# Reshaping a Minibinder for an Oxidase-Family Domain, One Design at a Time

The target, a pyridoxamine 5'-phosphate oxidase N-terminal domain-containing protein from Puniceicoccales: MIQLPQEILEAWEVRDPVAVFTTVDGDGVPNTIYVSMCALRADGRILIGDVHFSKTFDNLQAGRPEVAFLFFAKDHSAYQLKGQVRYASEGPLFEEGQCLAKPEFRLKGVVEIQITQAYKGSEQLGL

The starting binder, a 64-residue minibinder: GSAPKLSDEEFFAALEEKYREAEAAQKANGGQAILYPFELDGEKYAIFVSENGDMALIDLSQQQ

Computed backbone of the complex, before any changes:
């Protein structure tokens, strides 16, 4: 279990619910979207719900595992979390992720990010 | 008001129509990324549509 710095946990509590999620294809070309069905799990991993991803879905299936996740706290500070991704459309992760959205949204899959680097602006934070 | 709550099937169908509307609006906006707001079943939402066709539902009812 990786403990995130307390600063990040506090920023998460008061964040703008809209975050920015970046994935990369097999050539390392990034694709960036807004997301909002997100949770920070007690073990320090980010979950994201997928309903209608397109290029992002392609990257999650056949791209590189490196991703970035950017969120903003109430004071407008930006936090960038970088890590490794996996995706599930069934099984324990998928079932766990059903709480990210109302059942009628019918999630197609769940993203899990294991965070390996964190930044506040240009300053790298300790993990 | 007194509008009846949608069934899960009706909600899903209505939501899928909103995705189609958002995609059409993005095309009408020159293919640039957009944010398409709407209300459904008394709740506020938006759909983000990227220039690459990703669509992400944003549930604005949780901004309180």
């Amino acid at each position: 279990m990786i403990q995130l710095p307390q600063e990040i946990l506090e920023a998460w509590e008061v964040r703008d619910p809209v975050a920015v999620f970046t994935t990369v294809d097999g050539d390392g070309v990034p694709n960036t979207i807004y997301v909002s069905m997100c949770a920070l799990r007690a073990d320090g991993r980010i979950l994201i719900g997928d309903v209608h991803f397109s290029k992002t879905f392609d990257n999650l299936q056949a791209g590189r595992p490196e991703v970035a996740f950017l969120f903003f706290a109430k004071d407008h500070s930006a936090y960038q979390l970088k890590g490794q991704v996996r995706y599930a459309s069934e099984g324990p992760l998928f079932e766990e992720g059903q709480c990210l959205a109302k059942p009628e949204f019918r999630l197609k899959g769940v993203v899990e990010i294991q965070i390996t680097q964190a930044y506040k602006g240009s300053e790298q934070l300790g993990l | 008001g007194s509008a009846p709550k949608l069934s899960d099937e009706e909600f899903f169908a209505a939501l899928e129509e909103k995705y189609r509307e958002a995609e059409a609006a993005q095309k009408a906006n020159g293919g640039q990324a957009i944010l398409y707001p709407f209300e459904l079943d008394g709740e506020k939402y938006a759909i983000f549509v990227s220039e690459n066709g990703d669509m992400a539902l944003i549930d604005l009812s949780q901004q309180q």

The site on the target combines several surfaces. Strand residues Asn31, Ile33, Tyr34 and Val35 lie alongside helix residues Lys55, Thr56 and Phe57, and a second helical stretch contributes Pro103, Glu104 and Phe105. Loop residues, among them Ser36, His52, Ser54, Lys102 and Arg106, complete it. The patch is therefore part greasy, part charged.

The starting binder meets it with two elements. Its first helix faces the target's 103–106 stretch and His52, while its strands and the loop at residue 52 cover the rest. Every structure and every verdict on binding below was computed by a model; nothing was measured in a laboratory. Each design was compared with the reference, meaning the best design so far.

## 1. Glu16Pro and Phe48Arg

Glu16, on the binder's first helix, hydrogen-bonded to the target's His52. Phe48, on the second strand, packed against the target's Ile33 and Tyr34. This design replaced the first with proline and the second with arginine.

Together, the mutations are predicted to destabilize the complex strongly, so the starting binder remained the reference. The model found no reliable placement for the new version, leaving no new contacts to read. Proline commonly disrupts helices, which may have contributed, as may the loss of an aromatic side chain beside Ile33 and Tyr34.

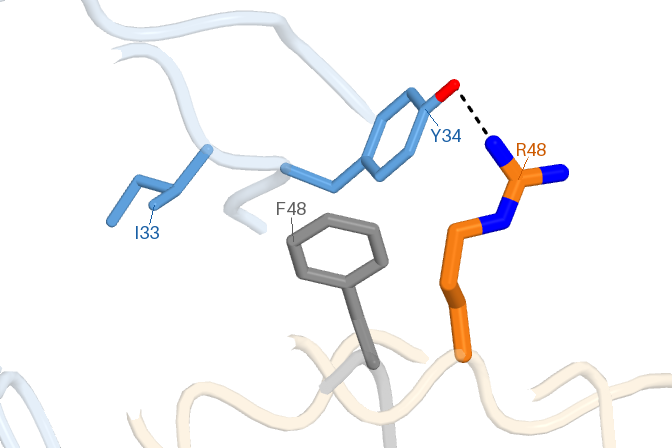
Phe48Arg in close-up, with the old side chain in gray, the new one in orange and the target's Ile33 and Tyr34 in blue. Throughout, dashed lines are the polar contacts of just the one model drawn; the discussion ignores those that don't recur across predictions.

## 2. Asn52Thr and Met55Gln

The binder's loop residue Asn52 hydrogen-bonded to the target's Asn31 and packed on Lys55. Met55, on the third strand, packed on the target's His52 and shared a backbone-to-backbone hydrogen bond with it. The mutations were Asn52Thr and Met55Gln.

Predicted affinity was essentially unchanged, and the reference stayed in place. Thr52 kept both of the old contacts, and Gln55 kept the backbone bond while losing the packing. Threonine is also small and polar, which probably explains why it could stand in for asparagine.

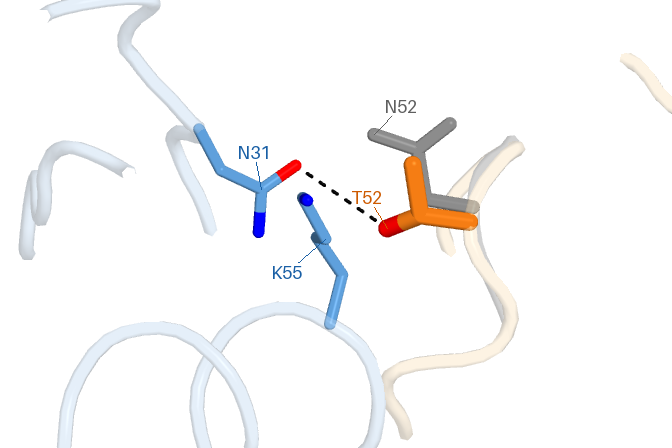
Asn52Thr, shown with the target's Asn31 and Lys55.

## 3. Leu15Met and Tyr19Lys

Both positions are on the binder's first helix. Leu15 packed on the target's Phe105, and Tyr19 lay against Val51 and His52. Methionine took the first position and lysine the second.

This version is expected to be a weaker binder, and it was not carried forward. Its pose was too uncertain to interpret. Methionine is still hydrophobic, so the likelier problem is lysine, which gives up tyrosine's aromatic ring, though the pair was never separated.

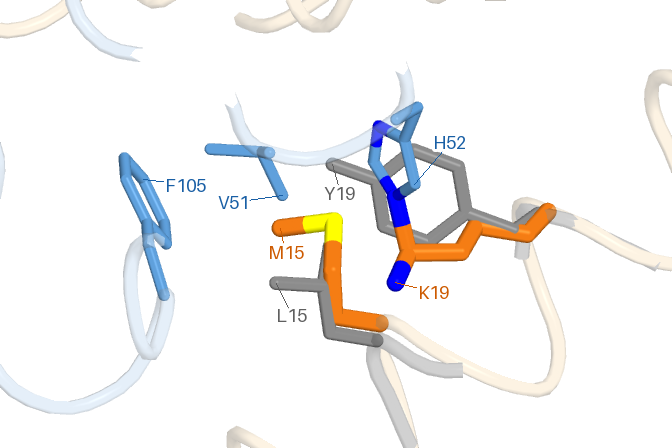
Tyr19Lys and Leu15Met, shown with the target's Val51, His52 and Phe105.

## 4. Asp54Met and Leu57Trp

Asp54, on the binder's third strand, was the busiest residue in the interface. It hydrogen-bonded to the target's Asn31 and Thr56, and to the backbone of Ser54, Lys55 and Thr56. Leu57 packed on the target's Phe105, and its own backbone bonded to Ser36. Here they became methionine and tryptophan.

The pair is predicted to diminish binding severely, so the reference did not change. No dependable pose emerged. Methionine's side chain cannot replace aspartate's charge or its hydrogen bonds, a probable cost here, while tryptophan's share is unknown.

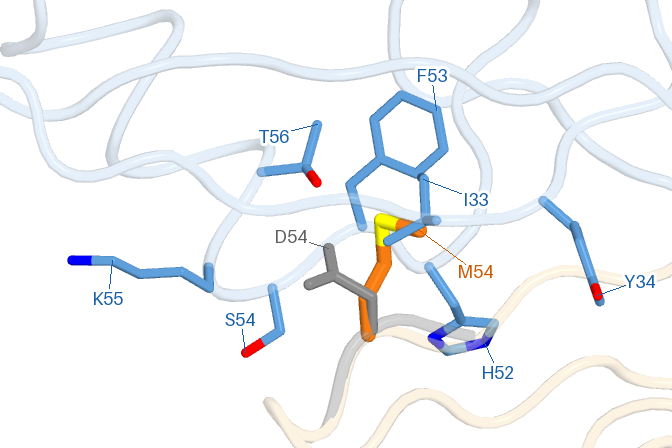
Asp54Met laid onto the earlier design's pose, with the target's Ile33, Tyr34, His52, Phe53, Ser54, Lys55 and Thr56.

## 5. Asp8Glu and Asn52His

Near the start of the binder's first helix, Asp8 sat close to the target's Glu104, two negative charges side by side. Asn52 still bonded to the target's Asn31 and packed on Lys55. The mutations were Asp8Glu and Asn52His.

Predicted affinity increased, and this design became the new reference. Glu8 packed on the target's Pro103 and Glu104 and formed a salt bridge with Arg106. His52 stayed against Lys55 and gained a hydrogen bond from its own backbone to Ser54, while the binder's Leu57 also reached Met37. Glutamate's extra length may have let it find a positive partner, though histidine could equally deserve credit.

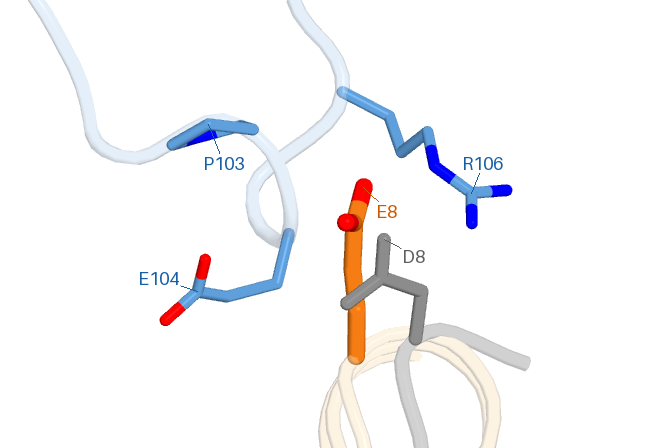
Asp8Glu, shown with the target's Pro103, Glu104 and Arg106.

## 6. Phe12Arg, Ala56Arg and Leu57Met

Phe12, on the binder's first helix, packed on the target's Arg106. Ala56, on the third strand, made only slight contact with Tyr34 and Val35. Its neighbor Leu57 packed on Met37 and Phe105. Arginine replaced the first two, and methionine the third.

The complex is predicted to be greatly destabilized, and the reference was kept. The model offered no trustworthy pose. One plausible cause is Arg12, which would bring a positive charge toward the target's own Arg106; the other two mutations may matter as much.

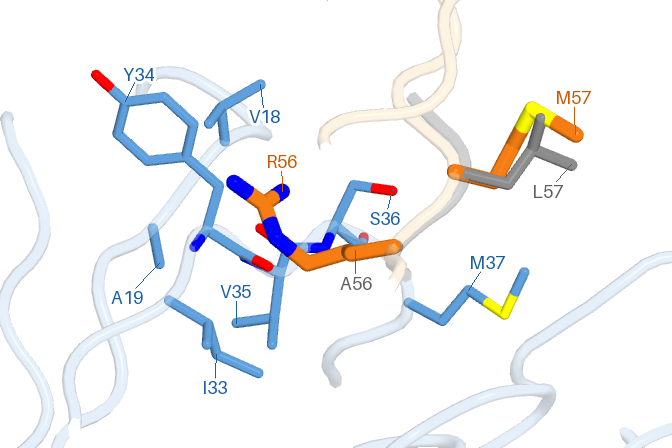
Leu57Met and Ala56Arg laid onto the earlier design's pose, with the target's Val18, Ala19, Ile33, Tyr34, Val35, Ser36 and Met37.

## 7. Phe11Tyr and Phe12Leu

These neighbors on the binder's first helix had different partners: Phe11 packed on the target's Glu104 and Phe105, and Phe12 on Arg106. Tyrosine and leucine replaced them.

This design is expected to be a weaker binder than the reference, which stood. With no clear pose, the contacts cannot explain why. Leucine does lack the aromatic ring that phenylalanine offered to Arg106, a possible factor.

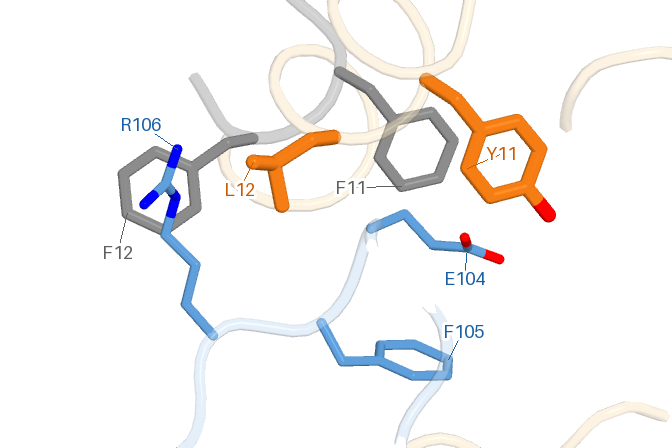
Phe12Leu and Phe11Tyr, shown with the target's Glu104, Phe105 and Arg106.

## 8. Phe12Lys and Ala56Met

Phe12 was tried again, this time as lysine, taking away its packing on the target's Arg106. Ala56, lightly touching Tyr34 and Val35, became the much larger methionine.

Binding is predicted to fall sharply, so nothing was carried forward. Again the placement was unreliable. Lysine would set like charge near Arg106, and methionine would need more room than alanine; either could be responsible.

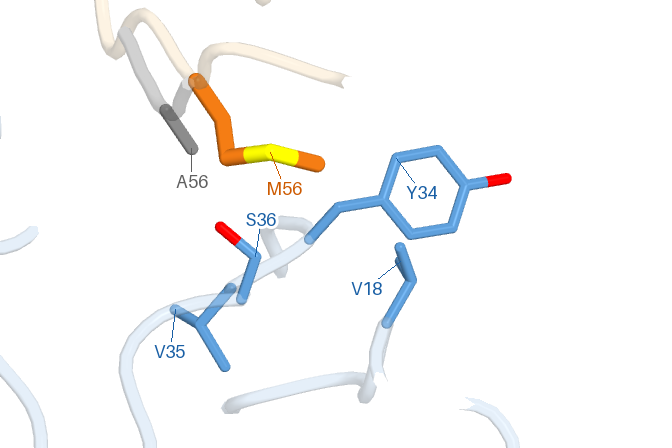
Ala56Met, shown with the target's Val18, Tyr34, Val35 and Ser36.

## 9. Phe12Gln and His52Asn

Phe12 packed on the target's Arg106. His52 packed on Lys55, with its backbone bonded to Ser54. This design placed glutamine at the first position and returned the second to asparagine.

Predicted affinity decreased, leaving the reference as it was. This time the contacts were readable. Gln12 still packed on Arg106, and Asn52 bonded to Asn31 but no longer touched Lys55. Elsewhere, Met55 lost its backbone bond with the target's His52, although the binder's Asp59 and Ser61 gained contacts with Phe105 and Lys102. The lost contacts around the loop may outweigh those gains.

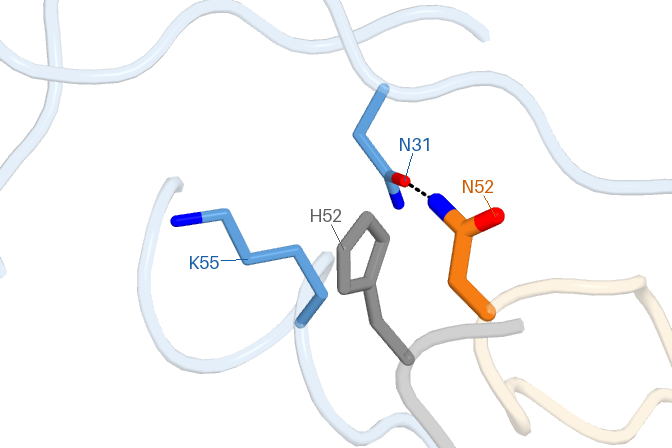
His52Asn, shown with the target's Asn31 and Lys55.

## 10. Phe12His, Phe48Asp and Ile58Arg

Three of the binder's hydrophobic residues changed at once. Phe12 packed on the target's Arg106, Phe48 on Ile33 and Tyr34, and Ile58, on the third strand, on Val18. They became histidine, aspartate and arginine.

The trio is predicted to stabilize the complex by a large margin, and it became the new reference. His12 kept its place against Arg106 while its side chain gained a hydrogen bond to the backbone of Glu104. Asp48 held on to Tyr34 but not Ile33, and Arg58 still packed on Val18. The new bond from His12 is a reasonable partial explanation, but the three effects cannot be separated.

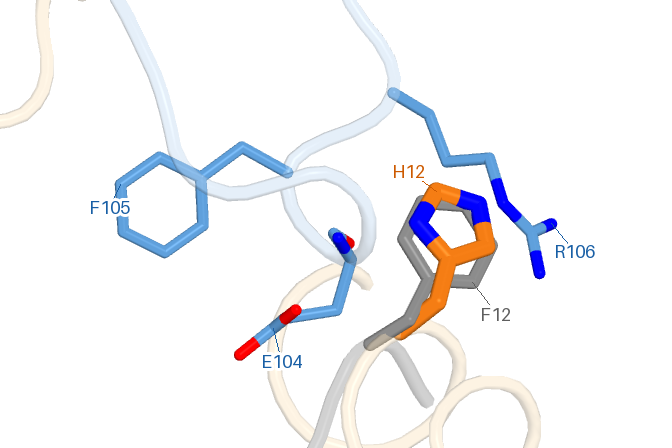
Phe12His, shown with the target's Glu104, Phe105 and Arg106.

## 11. Glu8Ile, Phe11Ile and Glu16Leu

All three positions are on the binder's first helix. Glu8 packed on the target's Pro103 and Glu104, Phe11 on Glu104 and Phe105, and Glu16 hydrogen-bonded to His52. Each became an aliphatic residue: isoleucine, isoleucine and leucine.

Predicted affinity dropped steeply, and the reference was retained. The binder could not be placed with confidence. Leucine cannot make the hydrogen bond that Glu16 made, a likely part of the loss.

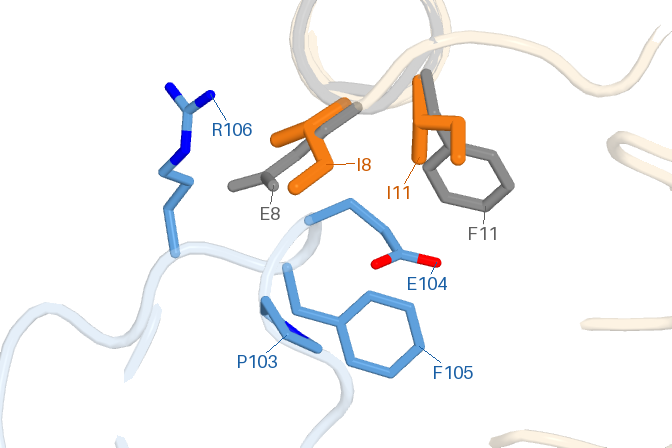
Glu8Ile and Phe11Ile laid onto the earlier design's pose, with the target's Pro103, Glu104, Phe105 and Arg106.

## 12. Glu8Asp and Arg58Val

Glu8 packed on the target's Pro103 and Glu104, and Arg58 on Val18. Glu8Asp restored the starting residue, while Arg58Val put a small hydrophobic residue on the third strand.

This is expected to be a much weaker binder, so both changes were dropped. Asp8 again sat near Glu104 with like charge and lost Pro103, whereas Val58 still packed on Val18. The repulsion at position 8 may contribute, but the contacts hardly account for so large a fall.

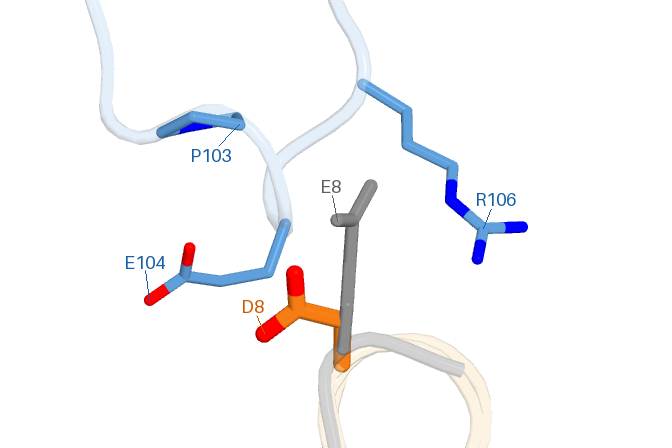
Glu8Asp, shown with the target's Pro103, Glu104 and Arg106.

## 13. Glu16Tyr, Asp54Ser and Met55Ile

Glu16 bonded to the target's His52. Asp54 held its network around Asn31 and residues 54–56, and Met55 packed on His52 beside their shared backbone bond. Tyrosine, serine and isoleucine replaced them.

The combination is predicted to weaken binding drastically, and the reference held. No confident arrangement was found. Serine is polar but shorter than aspartate and uncharged, so it may be a poor replacement in that network.

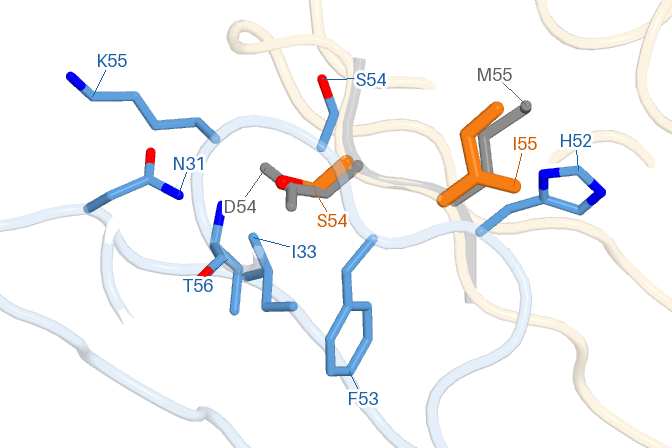
Asp54Ser and Met55Ile laid onto the earlier design's pose, with the target's Asn31, Ile33, His52, Phe53, Ser54, Lys55 and Thr56.

## 14. Glu16Gln and Tyr19Lys

On the binder's first helix, Glu16 bonded to the target's His52, while Tyr19 packed on both His52 and Val51. Glutamine, close in size to glutamate but neutral, took position 16, and lysine returned at 19.

Predicted binding was far poorer, and neither mutation was kept. The pose was unclear. Losing the negative charge at 16 and the ring at 19 could both weaken the hold on His52.

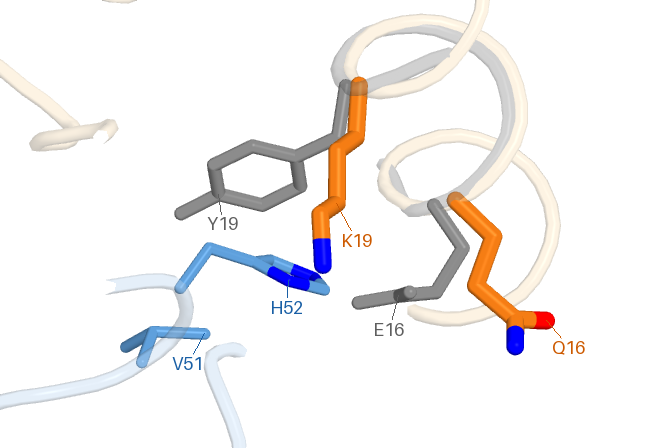
Tyr19Lys and Glu16Gln laid onto the earlier design's pose, with the target's Val51 and His52.

## 15. Glu9Asp and Leu57Trp

Glu9, on the first helix, now only grazed the target's Arg106. Leu57 packed on Met37 and Phe105, its backbone bonded to Ser36. The mutations were Glu9Asp and Leu57Trp.

The complex is predicted to be heavily destabilized, so the reference remained. Yet Asp9 formed a salt bridge with Arg106, and Trp57 kept leucine's contacts and added Val51. The one recorded loss was the binder's Asp54 packing on Phe53. These contacts do not explain the result; tryptophan's bulk may carry a cost they don't reveal.

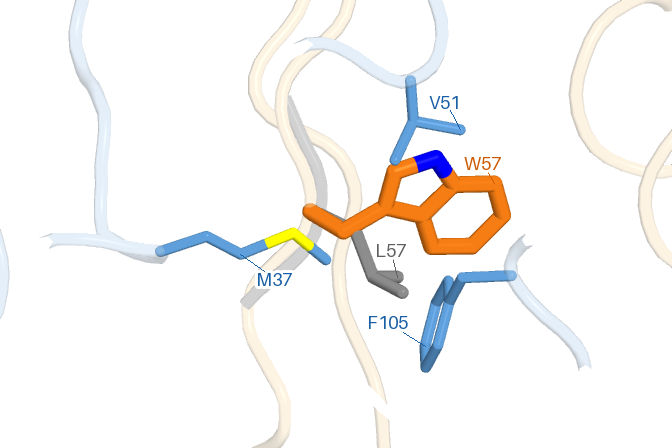
Leu57Trp, shown with the target's Met37, Val51 and Phe105.

## 16. Glu16Lys and Asp48Tyr

Glu16 still supplied the hydrogen bond to the target's His52, and Asp48 packed on Tyr34. Lysine reversed the charge at the first position, and tyrosine brought an aromatic ring back to the second.

Binding is predicted to be greatly diminished, and the reference was unchanged. With no reliable pose, the cause stays open, though the charge reversal beside His52 is a fair suspect.

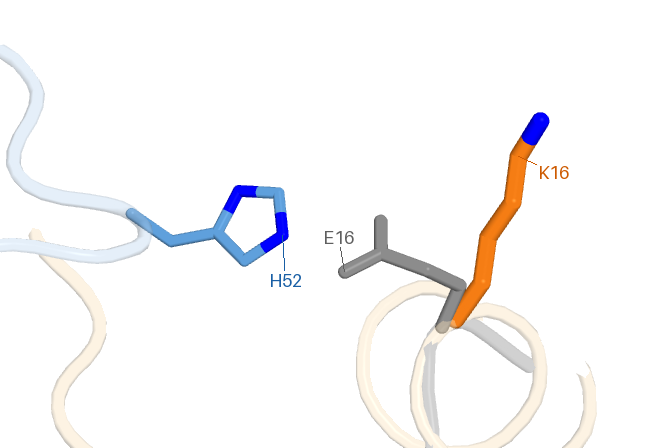
Glu16Lys laid onto the earlier design's pose, with the target's His52.

## 17. Tyr19Gln and His52Glu

Tyr19 packed on the target's Val51 and His52. The binder's own His52 packed on Lys55, its backbone bonded to Ser54. The mutations were Tyr19Gln and His52Glu.

This design is expected to bind much more weakly, and it was set aside. Gln19 made only faint contact with Val51 and His52, and the neighboring Glu16 lost its bond to that histidine. Glu52 still packed on Lys55, but without a recorded salt bridge. The loss of tyrosine's large aromatic surface is a likely contributor.

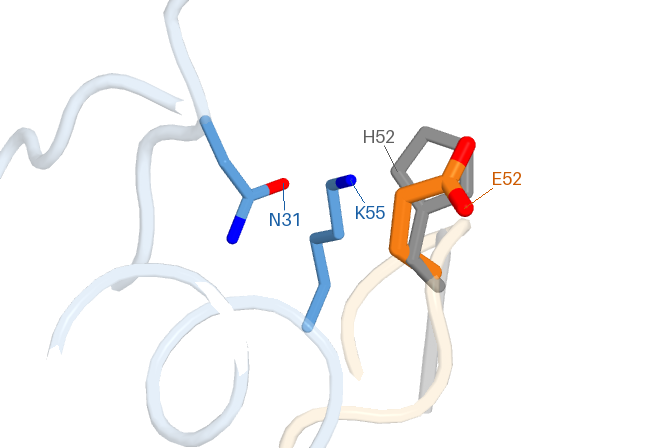
His52Glu, shown with the target's Asn31 and Lys55.

## 18. Glu8Val and Phe11Ala

Glu8 packed on the target's Pro103 and Glu104, and Phe11 on Glu104 and Phe105. Valine replaced the charged residue, and small alanine the aromatic one.

The pair is predicted to boost binding, and it became the new reference. Val8 kept both contacts, and Ala11 kept only Glu104. The binder's His12 and Leu15 now also packed on Glu104, and Glu43 formed a salt bridge with Lys102, although Leu57 lost its backbone bond to Ser36. Removing a negative charge beside Glu104 probably helped, but the smaller residue at 11 may matter too.

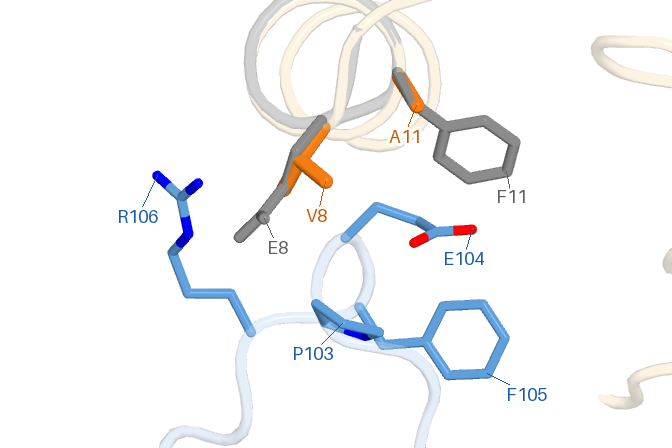
Glu8Val and Phe11Ala, shown with the target's Pro103, Glu104, Phe105 and Arg106.

## 19. Glu43Asp, Gly53Leu and Met55Lys

Glu43, on the binder's second strand, had its salt bridge with the target's Lys102. Gly53 barely met His52 and Ser54, and Met55 packed on His52 beside their backbone bond. Aspartate, leucine and lysine replaced them.

Predicted affinity collapsed, and the reference was not replaced. The model gave no dependable pose. Aspartate keeps the charge but is shorter, which may have cost the salt bridge; the other two changes could be just as harmful.

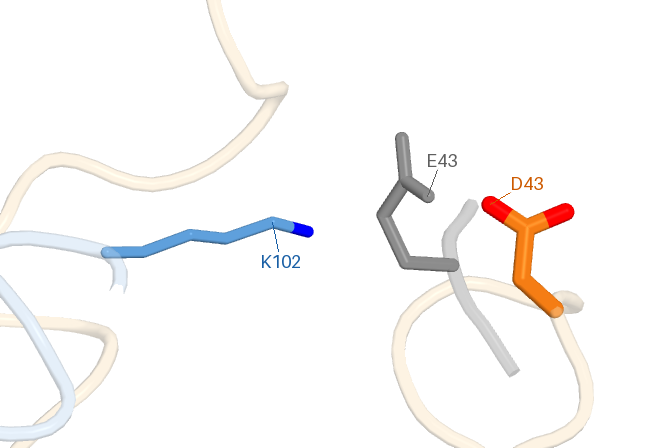
Glu43Asp laid onto the earlier design's pose, with the target's Lys102.

## The final design

The best design overall was the one carrying Glu8Val and Phe11Ala, predicted to be a far stronger binder than the starting one. It differs from the start by Asp8Val, Phe11Ala, Phe12His, Phe48Asp, Asn52His and Ile58Arg.

The final binder: GSAPKLSVEEAHAALEEKYREAEAAQKANGGQAILYPFELDGEKYAIDVSEHGDMALRDLSQQQ

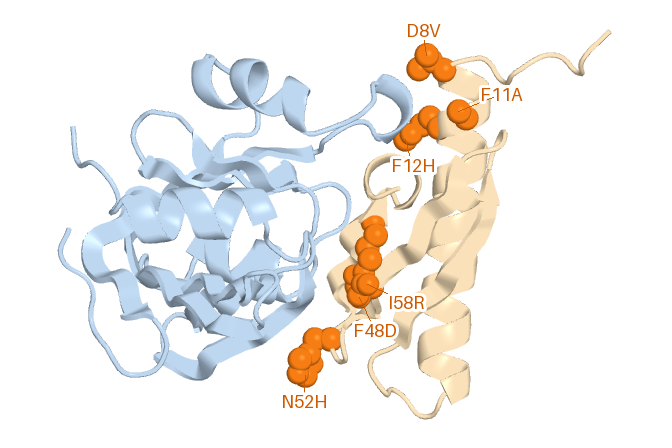
The whole final complex, with the target in pale blue, the binder in pale orange and the side chains that differ from the start as orange spheres.

## What this target wants from a binder

The predictions favor a first helix fitted closely to the target's Glu104, Phe105, Arg106 and His52. Position 8 should avoid aspartate, which sits beside Glu104 with like charge. Glutamate and then valine each appeared in improved designs, but isoleucine appeared in a poor one, so being uncharged is not enough by itself. Position 11 did well as alanine alongside Val8, and poorly as tyrosine or isoleucine in other combinations. At 12, histidine is the favored choice, able to pack on Arg106 and bond to the backbone of Glu104; arginine, lysine, leucine and glutamine all came in weaker designs.

Glutamate at 16 and tyrosine at 19 look worth keeping, since every design that changed either one fell. Each change had company, however, so the evidence is consistent rather than conclusive.

On the third strand, aspartate at 54 anchors the densest set of hydrogen bonds, and neither methionine nor serine replaced it successfully. Leucine at 57 is favored over tryptophan or methionine, and a small residue at 56 over arginine or methionine. Position 55 tolerated glutamine, but isoleucine and lysine came with large losses. Arginine at 58 and aspartate at 48 arrived together with His12, so their separate value is unknown.

In the loop, histidine at 52 is favored for its packing on Lys55, though asparagine and threonine were workable in the starting binder. At the edge, glutamate at 43 offers a partner for Lys102. Above all, the predictions advise against placing like charges beside Glu104 or Arg106, and against giving up the side chains that hold His52 and the 54–56 stretch.